Our target is C-X-C motif chemokine 2, a signaling protein that recruits neutrophils. The site pairs an exposed strand with a C-terminal helix, offering backbone hydrogen bonds, a nonpolar patch and several lysines.

Here is the target: MARATLSAAPSNPRLLRVALLLLLLVAASRRAAGAPLATELRCQCLQTLQGIHLKNIQSVKVKSPGPHCAQTEVIATLKNGQKACLNPASPMVKKIIEKMLKNGKSN

And here is our starting nanobody: QVQLVESGGGSVQAGGSLRLSCAASGSISSMILLAWFRQAPGKGREGVAVIFGSPFYSDAVKGRFTISQDNAKNTLYLQMNSLKPEDTAMYYCAAIASDTEFYVDDFGSSFSYWGQGTQVTVSS

Predicted starting complex, target first:
């Protein structure tokens, strides 16, 4: 019901400065509320792991950029069933691709 | 979904050059890994080159072959220089679609899309 006292602020310079600071805080809050969301978790990978050994990787899934995520995602499934996100540019992914080229023969 | 058609094969003398093309149709956004394979008579199919962010090559072709991609034309290329009789084979373009799980120990079986192949014959 009662409004903030900002509308009644006198010409006192200190009260004006406080009112301006409050307005800046509200503006900052509205930007944060408008963030991101980032949200969105529309990407499956929030972070990537290092130190995974190639021998522990069973399979890989690569997701291309799309409406859900602007980044390429590389998701490894380890032999113990755990999933790990890999950096697509990492030496680990390069080793995976190189192993795949050497094992590309089939009869 | 995706169809792959190779072209550019033919006969050439050793030391010569050929440029293979692989035209893709359908949704290019569903393709995440594009590669060239080859199969010589009586031999298994082997990987030649892959592009995934950057190019990768088998040891047999490093320094002689160049893989490239033209996204505007949905086309993958293989520039083959300094050709040798050992390069004689049927050359295949292949792709892995987005969201396809592929197994590190069974790479060739992970490619779901294959072209019909284009023959390259290098005479001595």
């Amino acid at each position: 019901m009662a409004r903030a006292t900002l509308s009644a602020a006198p010409s006192n310079p200190r009260l004006l400065r406080v009112a301006l600071l409050l307005l800046l805080l509200v503006a900052a809050s509205r930007r944060a509320a408008g963030a991101p969301l980032a949200t969105e978790l529309r990407c499956q990978c929030l972070q990537t792991l290092q130190g995974i050994h190639l021998k522990n990787i069973q399979s890989v899934k690569v997701k291309s950029p799309g409406p859900h995520c602007a980044q390429t995602e590389v998701i490894a499934t380890l032999k113990n069933g755990q999933k790990a996100c890999l950096n697509p540019a990492s030496p680990m992914v390069k080793k995976i691709i190189e192993k795949m080229l050497k094992n590309g023969k089939s009869n | 979904q995706v169809q792959l058609v190779e072209s550019g094969g033919g006969s050439v003398q050793a030391g010569g050059s050929l440029r293979l093309s692989c035209a893709a149709s359908g949704s290019i956004s569903s393709m995440i890994l594009l590669a060239w394979f080859r199969q010589a008579p009586g031999k298994g199919r082997e990987g030649v080159a892959v592009i995934f962010g950057s190019p990768f090559y088998s040891d047999a072709v490093k320094g002689r072959f160049t893989i490239s991609q033209d996204n505007a034309k949905n086309t993958l290329y293989l520039q083959m220089n300094s050709l040798k009789p050992e390069d004689t084979a049927m050359y295949y373009c292949a792709a892995i679609a987005s969201d396809t799980e592929f197994y590190v120990d069974d790479f060739g079986s992970s490619f779901s899309y294959w072209g019909q192949g284009t023959q390259v014959t290098v005479s001595s």

Numbering is sequential along each chain, with no antibody scheme. The structures are modeled, so take every effect on binding as a prediction.

At the outset, the binder's CDR3 runs along the target strand, making backbone hydrogen bonds to Gln58, Val60 and Val62, while CDR2 leans on the helix around target Ile97. This design is our first reference, the one to beat.

In round one, introducing Phe52 to Tyr and Ser98 to Gln is predicted to leave binding about the same. In CDR2, tyrosine keeps target Val93 and Ile97 but gives up Val62 and Pro88. In CDR3, glutamine merely rests against target Ser64, where serine made hydrogen bonds. The reference stays.

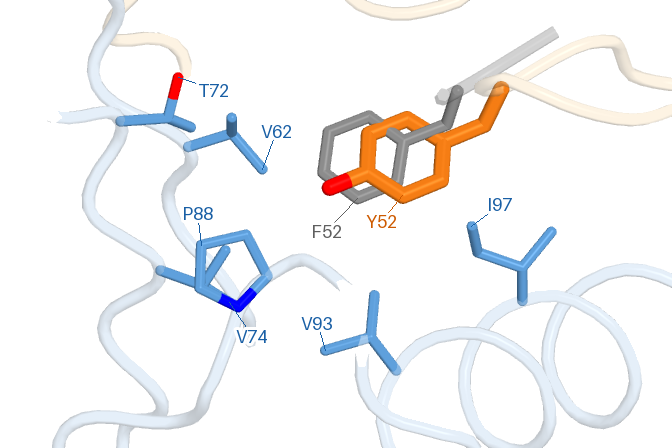
Phe52 to Tyr near target Val62, Pro88, Val93 and Ile97, with the old side chain gray, the new one orange and target residues blue. These views use one predicted model apiece and draw its polar contacts as dashes; only those that persist from model to model count as bonds in the text.

In round two, if CDR3 takes on Thr100 to His, Phe102 to Met and Val104 to Trp, engagement will likely be preserved. Methionine keeps target Val60 and Met100 but loses Val62, while tryptophan reaches further, to Leu54 and Ile96. Histidine, like threonine, only grazes the strand. The extra bulk brings no clear gain, and we keep the reference.

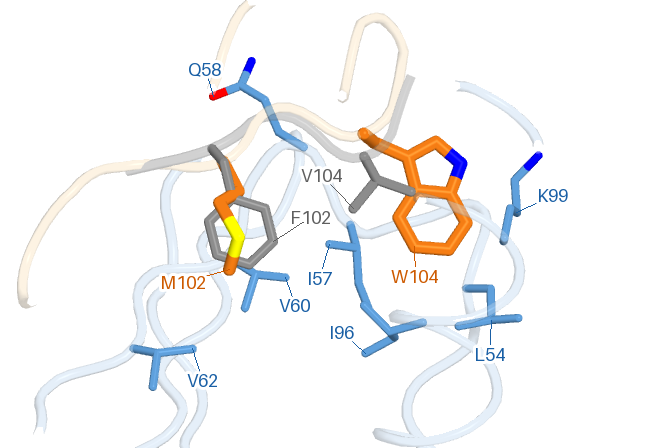
Val104 to Trp and Phe102 to Met, with target Leu54, Val60, Val62, Ile96 and Lys99.

With Tyr57 to Arg, Thr100 to Val and Asp105 to His installed in round three, we expect a roughly equivalent binder. The first two positions hardly meet the target, before or after. Histidine gives up aspartate's salt bridge to target Lys99, which suggests that this charge pair is dispensable. We carry none of these forward.

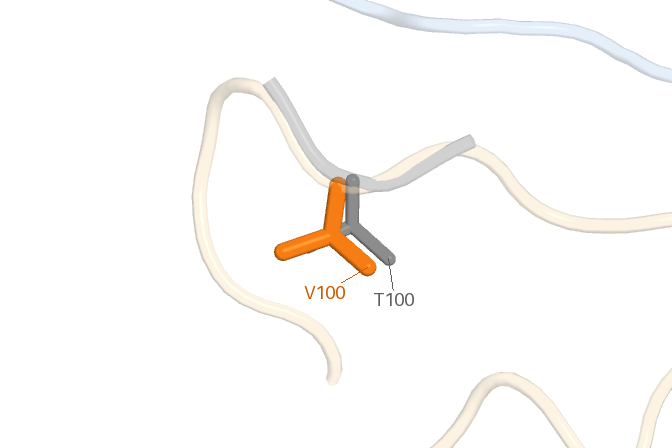
Thr100 to Val, with no target residue close enough to draw.

Round four introduces Asp99 to Tyr and Phe107 to His, which should leave binding largely intact. Tyrosine keeps the backbone bond to target Val62 and still lies against Lys63. The more polar histidine lets go of target Met100 and Leu101, but binder Leu33 and Phe111 move onto that methionine, perhaps compensating. The reference stands.

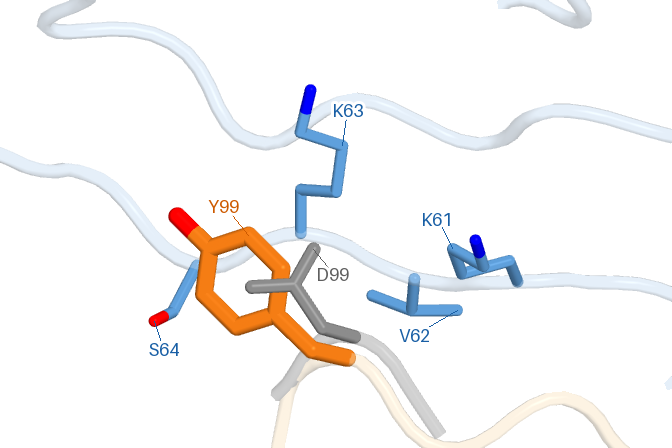
Asp99 to Tyr beside target Lys61, Val62, Lys63 and Ser64.

If the binder takes on Phe52 to Met, Ser98 to Leu and Phe102 to Gly in round five, engagement will likely be severely impaired. The model finds no reliable pose, so we have no new contacts to read. Both phenylalanines covered nonpolar target residues, including Val62, and the serine bonded to Ser64. Losing that much together could explain it, and we drop the set.

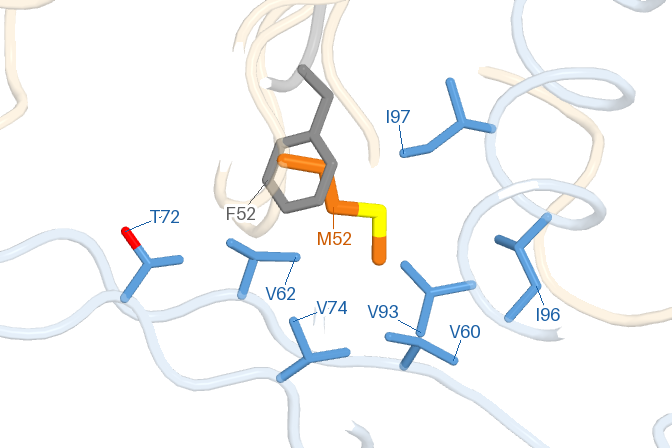
Phe52 to Met among target Val60, Val62, Val74, Val93 and Ile97.

With Phe52 to Tyr, Gly53 to Arg and Phe102 to Ile installed, round six is predicted to give a far superior binder. Tyrosine holds target Val93 and Ile97 and adds a hydrogen bond to the backbone of Pro88. Arginine lies across target Pro88 and Ala89, where glycine made no lasting contact. Isoleucine, a branched residue well suited to strands, keeps the backbone bond to target Val60 and the contact with Met100. Nearby, binder Glu101 gains a salt bridge to target Lys61.

Tyrosine brought no clear gain in round one, so the combination may matter. All three edits enter the new reference.

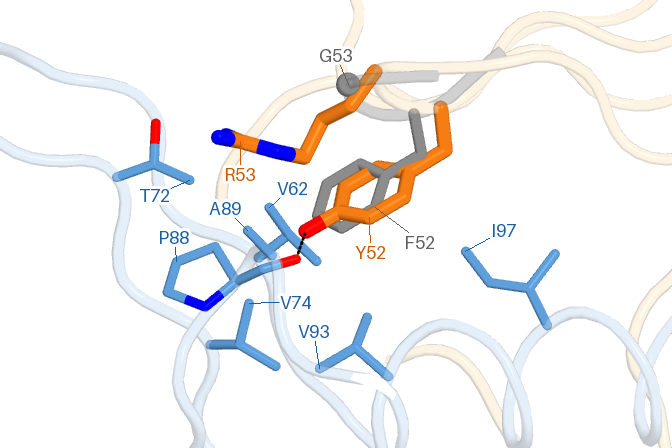
Phe52 to Tyr and Gly53 to Arg, with target Pro88, Ala89, Val93 and Ile97.

Introducing Ser30 to Tyr, Phe56 to Trp and Tyr57 to Met in round seven is expected to lower binding. Tryptophan hydrogen-bonds to target Glu98 and reaches Leu101, but leaves Lys94 and Ile97, where phenylalanine sat. The other two positions lose what faint contact they had. The larger ring may fit the helix less well, and the reference stays.

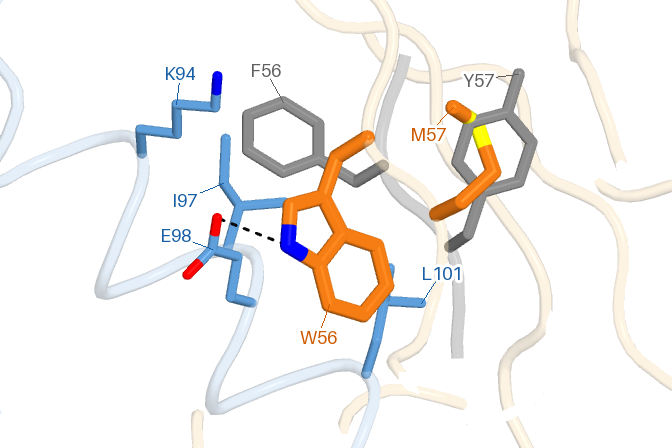
Phe56 to Trp and Tyr57 to Met, facing target Lys94, Ile97, Glu98 and Leu101.

In round eight, if the binder takes on Ile32 to Val, Tyr52 to Val and Ser58 to Tyr, engagement will likely be impaired. In CDR1, Val32 still touches target Val62, and in CDR2, Tyr58 picks up target Lys105. But Val52 keeps only target Ile97, losing Val93 and the bond to Pro88. It is probably too short for this position. We leave these edits behind.

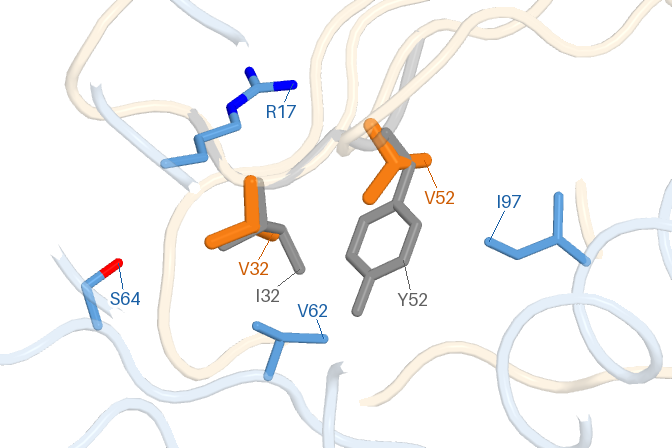
Tyr52 to Val and Ile32 to Val, with the old binder laid onto the new pose near target Val62, Ser64 and Ile97.

With Ile32 to Val and Ser112 to Asp installed in round nine, we predict a superior binder. Valine keeps isoleucine's contact with target Val62, and position 112 in CDR3 has no stable contact either way. Elsewhere, binder Asp99 forms a salt bridge with target Lys63. Added negative charge might suit this lysine-rich surface, but the edited residues' own contacts don't explain the gain. Both edits join the reference.

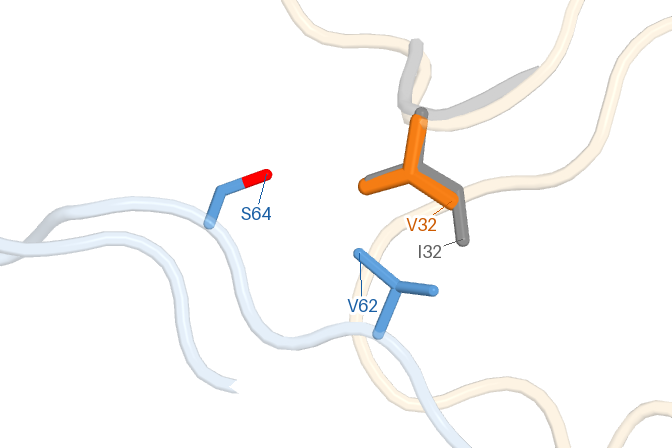
Ile32 to Val beside target Val62 and Ser64.

Round ten introduces Asp99 to Gly, Tyr103 to Asn and Gly108 to Ala, which should leave binding about level. Glycine loses the salt bridge to target Lys63 but keeps the backbone bond to Val62. Asparagine only brushes target Ser59, where tyrosine rested, and alanine makes no lasting contact. This stretch seems to tolerate smaller side chains at 99 and 103. The reference is unchanged.

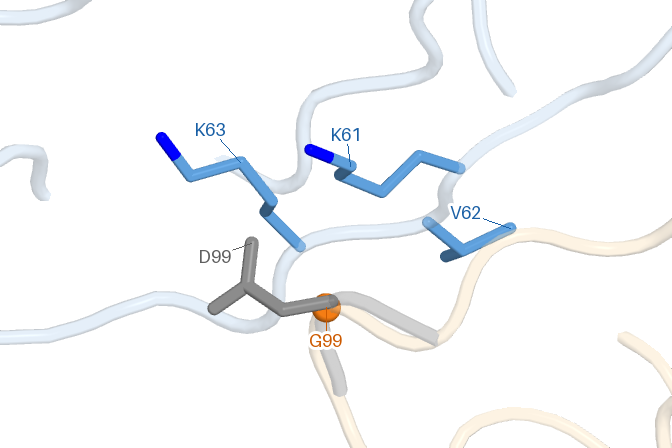
Asp99 to Gly alongside target Lys61, Val62 and Lys63.

If the binder takes on Ser30 to Leu, Asp99 to Ser and Ile102 to Gly in round eleven, engagement will likely be badly impaired. Again, no trustworthy pose emerges. Ser30 was peripheral, and position 99 has just tolerated glycine, so suspicion falls on Gly102, shared with round five. It has no side chain to cover target Val60 and Met100, and may loosen the loop. We discard the set.

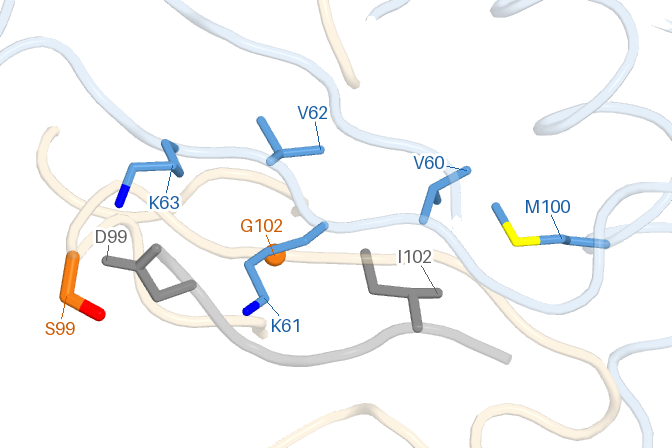
Ile102 to Gly and Asp99 to Ser, with the variant laid onto the earlier design's pose beside target Val60, Val62, Lys63 and Met100.

With Ile28 to Leu and Tyr103 to Asn installed, round twelve should give a comparable binder. Position 28 in CDR1 stays clear of the target. Asparagine again withdraws from target Ser59, while binder Val104 moves against it and Asp105 pairs with target Lys99. The neighbors may make up for the missing ring. We keep the reference.

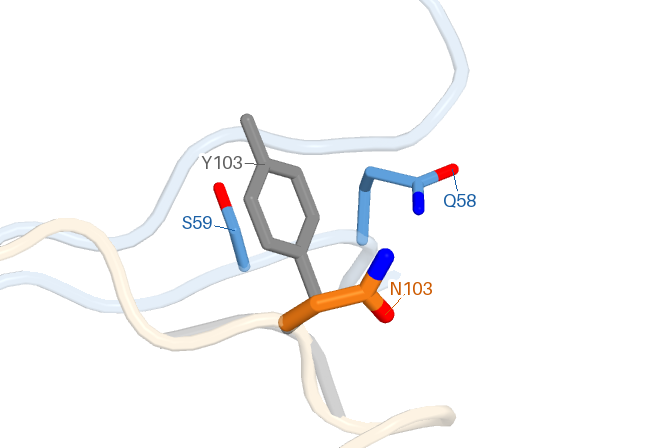
Tyr103 to Asn next to target Gln58 and Ser59.

Introducing Tyr103 to Asn and Phe107 to Leu in round thirteen is predicted to lower binding. Asparagine behaves as before, while leucine keeps target Met100 but loses phenylalanine's contact with Gly104. Since asparagine has been tolerated twice, leucine is the likelier cause. Histidine was tolerated here in an earlier background, so perhaps a flat ring suits the helix end. Neither edit is kept.

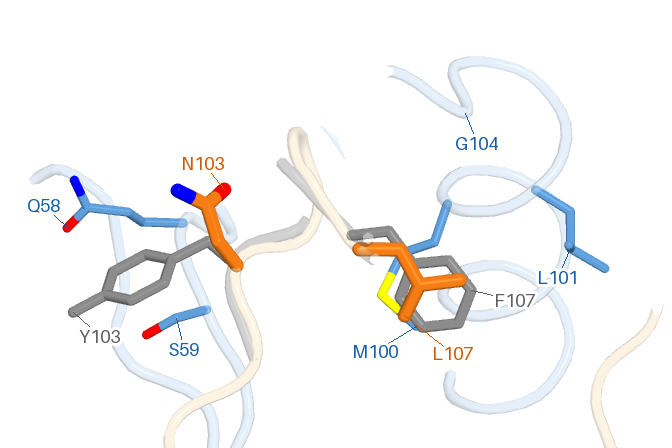
Phe107 to Leu and Tyr103 to Asn, with target Gln58, Ser59, Met100 and Gly104.

In round fourteen, if the binder takes on just Asp99 to Gly and Tyr103 to Asn, engagement will likely be preserved. As in round ten, the salt bridge to target Lys63 and the packing against Ser59 go, while the backbone bond to Val62 survives. The main chain appears to do the work at position 99. The reference holds.

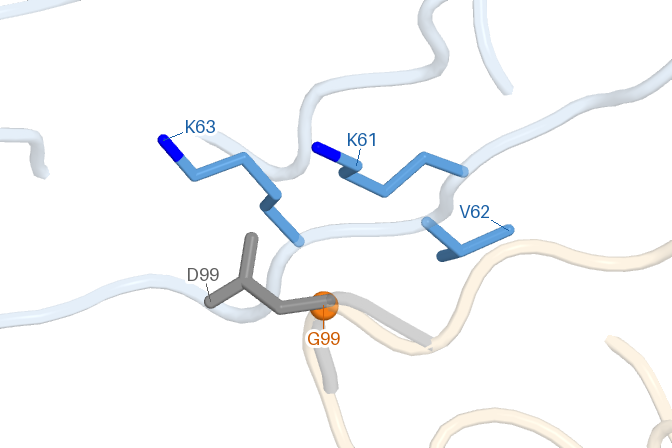
Asp99 to Gly, with target Lys61, Val62 and Lys63.

With Tyr52 to Phe, Arg53 to Asn and Ile102 to Phe installed in round fifteen, we expect a far inferior binder. Phe52 shifts toward target Val62, Thr72 and Val74, losing Ile97 and the hydrogen bond to Pro88. Asparagine scarcely reaches target Pro88 and Ala89, and Phe102 trades Met100 for Val62. This largely undoes round six, and supports the value of that trio. We keep the reference.

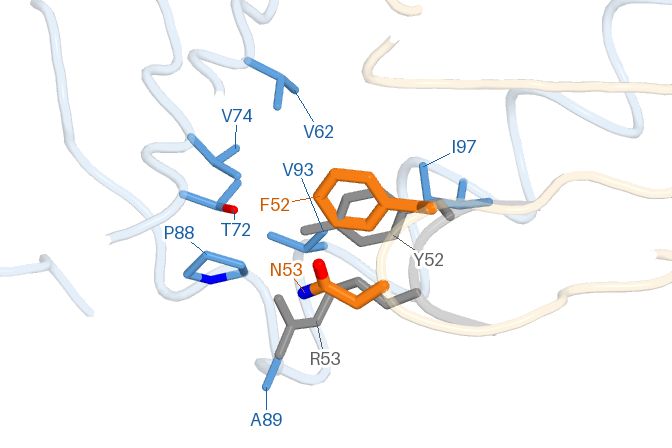
Tyr52 to Phe and Arg53 to Asn, among target Val62, Val74, Pro88, Ala89 and Ile97.

Round sixteen introduces Phe56 to Met and Thr100 to Val, which should lower binding. Methionine meets the same target residues as phenylalanine, Lys94, Ile97 and Glu98, and valine remains marginal, so their contacts don't explain the loss. Elsewhere, binder Val50 slips off target Leu101. With Val100 tolerated in round three, I suspect the flexible methionine is a poor substitute for the ring. The reference stays.

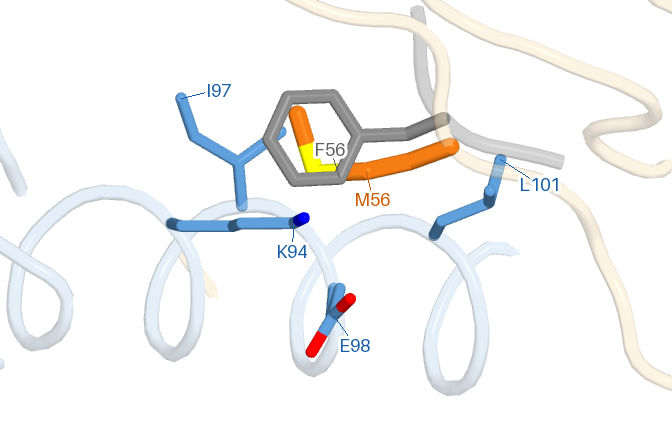
Phe56 to Met against target Lys94, Ile97, Glu98 and Leu101.

If the binder takes on Tyr52 to Phe and Ile102 to Leu in round seventeen, engagement will likely be impaired. Without the hydroxyl, position 52 loses its bond to target Pro88 and moves toward Val62. Leucine keeps target Val60 but misses Met100, and binder Arg53 loses target Ala89. Retaining the arginine is apparently not enough, and neither edit goes forward.

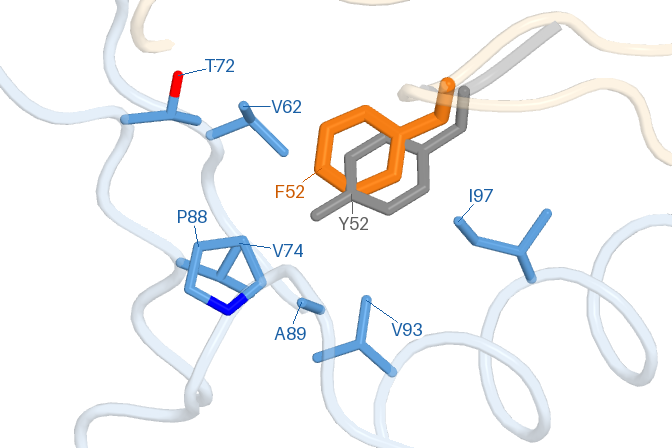
Tyr52 to Phe near target Val62, Pro88, Ala89, Val93 and Ile97.

Our best design, then, comes from round nine. It carries Ile32 to Val, Phe52 to Tyr, Gly53 to Arg, Phe102 to Ile and Ser112 to Asp, and is predicted to bind far better than the start, with a confidently modeled interface.

Here is its sequence: QVQLVESGGGSVQAGGSLRLSCAASGSISSMVLLAWFRQAPGKGREGVAVIYRSPFYSDAVKGRFTISQDNAKNTLYLQMNSLKPEDTAMYYCAAIASDTEIYVDDFGSSFDYWGQGTQVTVSS

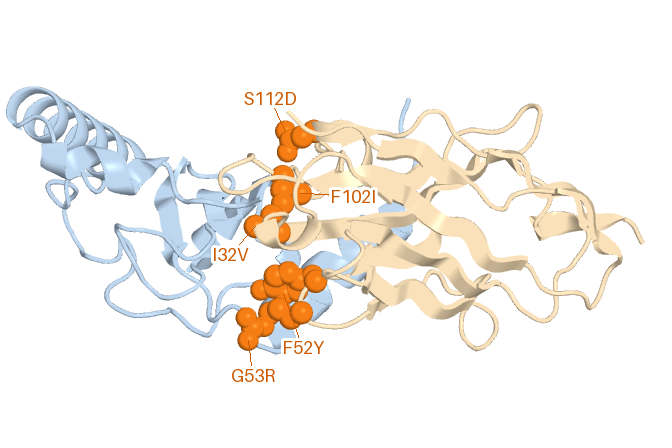
The final complex, with the target pale blue, the binder pale orange and side chains that differ from the start as orange spheres.

So what does this target want? The predictions favor a CDR3 whose backbone pairs with the target strand through binder positions 99, 102 and 104. They favor a nonpolar side chain at 102, with isoleucine covering target Val60 and Met100, together with Tyr52 bonding to the target's Pro88 backbone and Arg53 lying across Pro88 and Ala89. Against the helix, they favor keeping the binder's phenylalanines at 56 and 107. Val32 and Asp112 are favored as a pair, for reasons that remain unclear.

Binder side chains at 99 and 103 look forgiving, and individual salt bridges seem optional. The predictions argue against designs that shorten 52 or 53, strip the hydroxyl from Tyr52, or put tryptophan or methionine at 56, and most strongly against those with glycine at 102.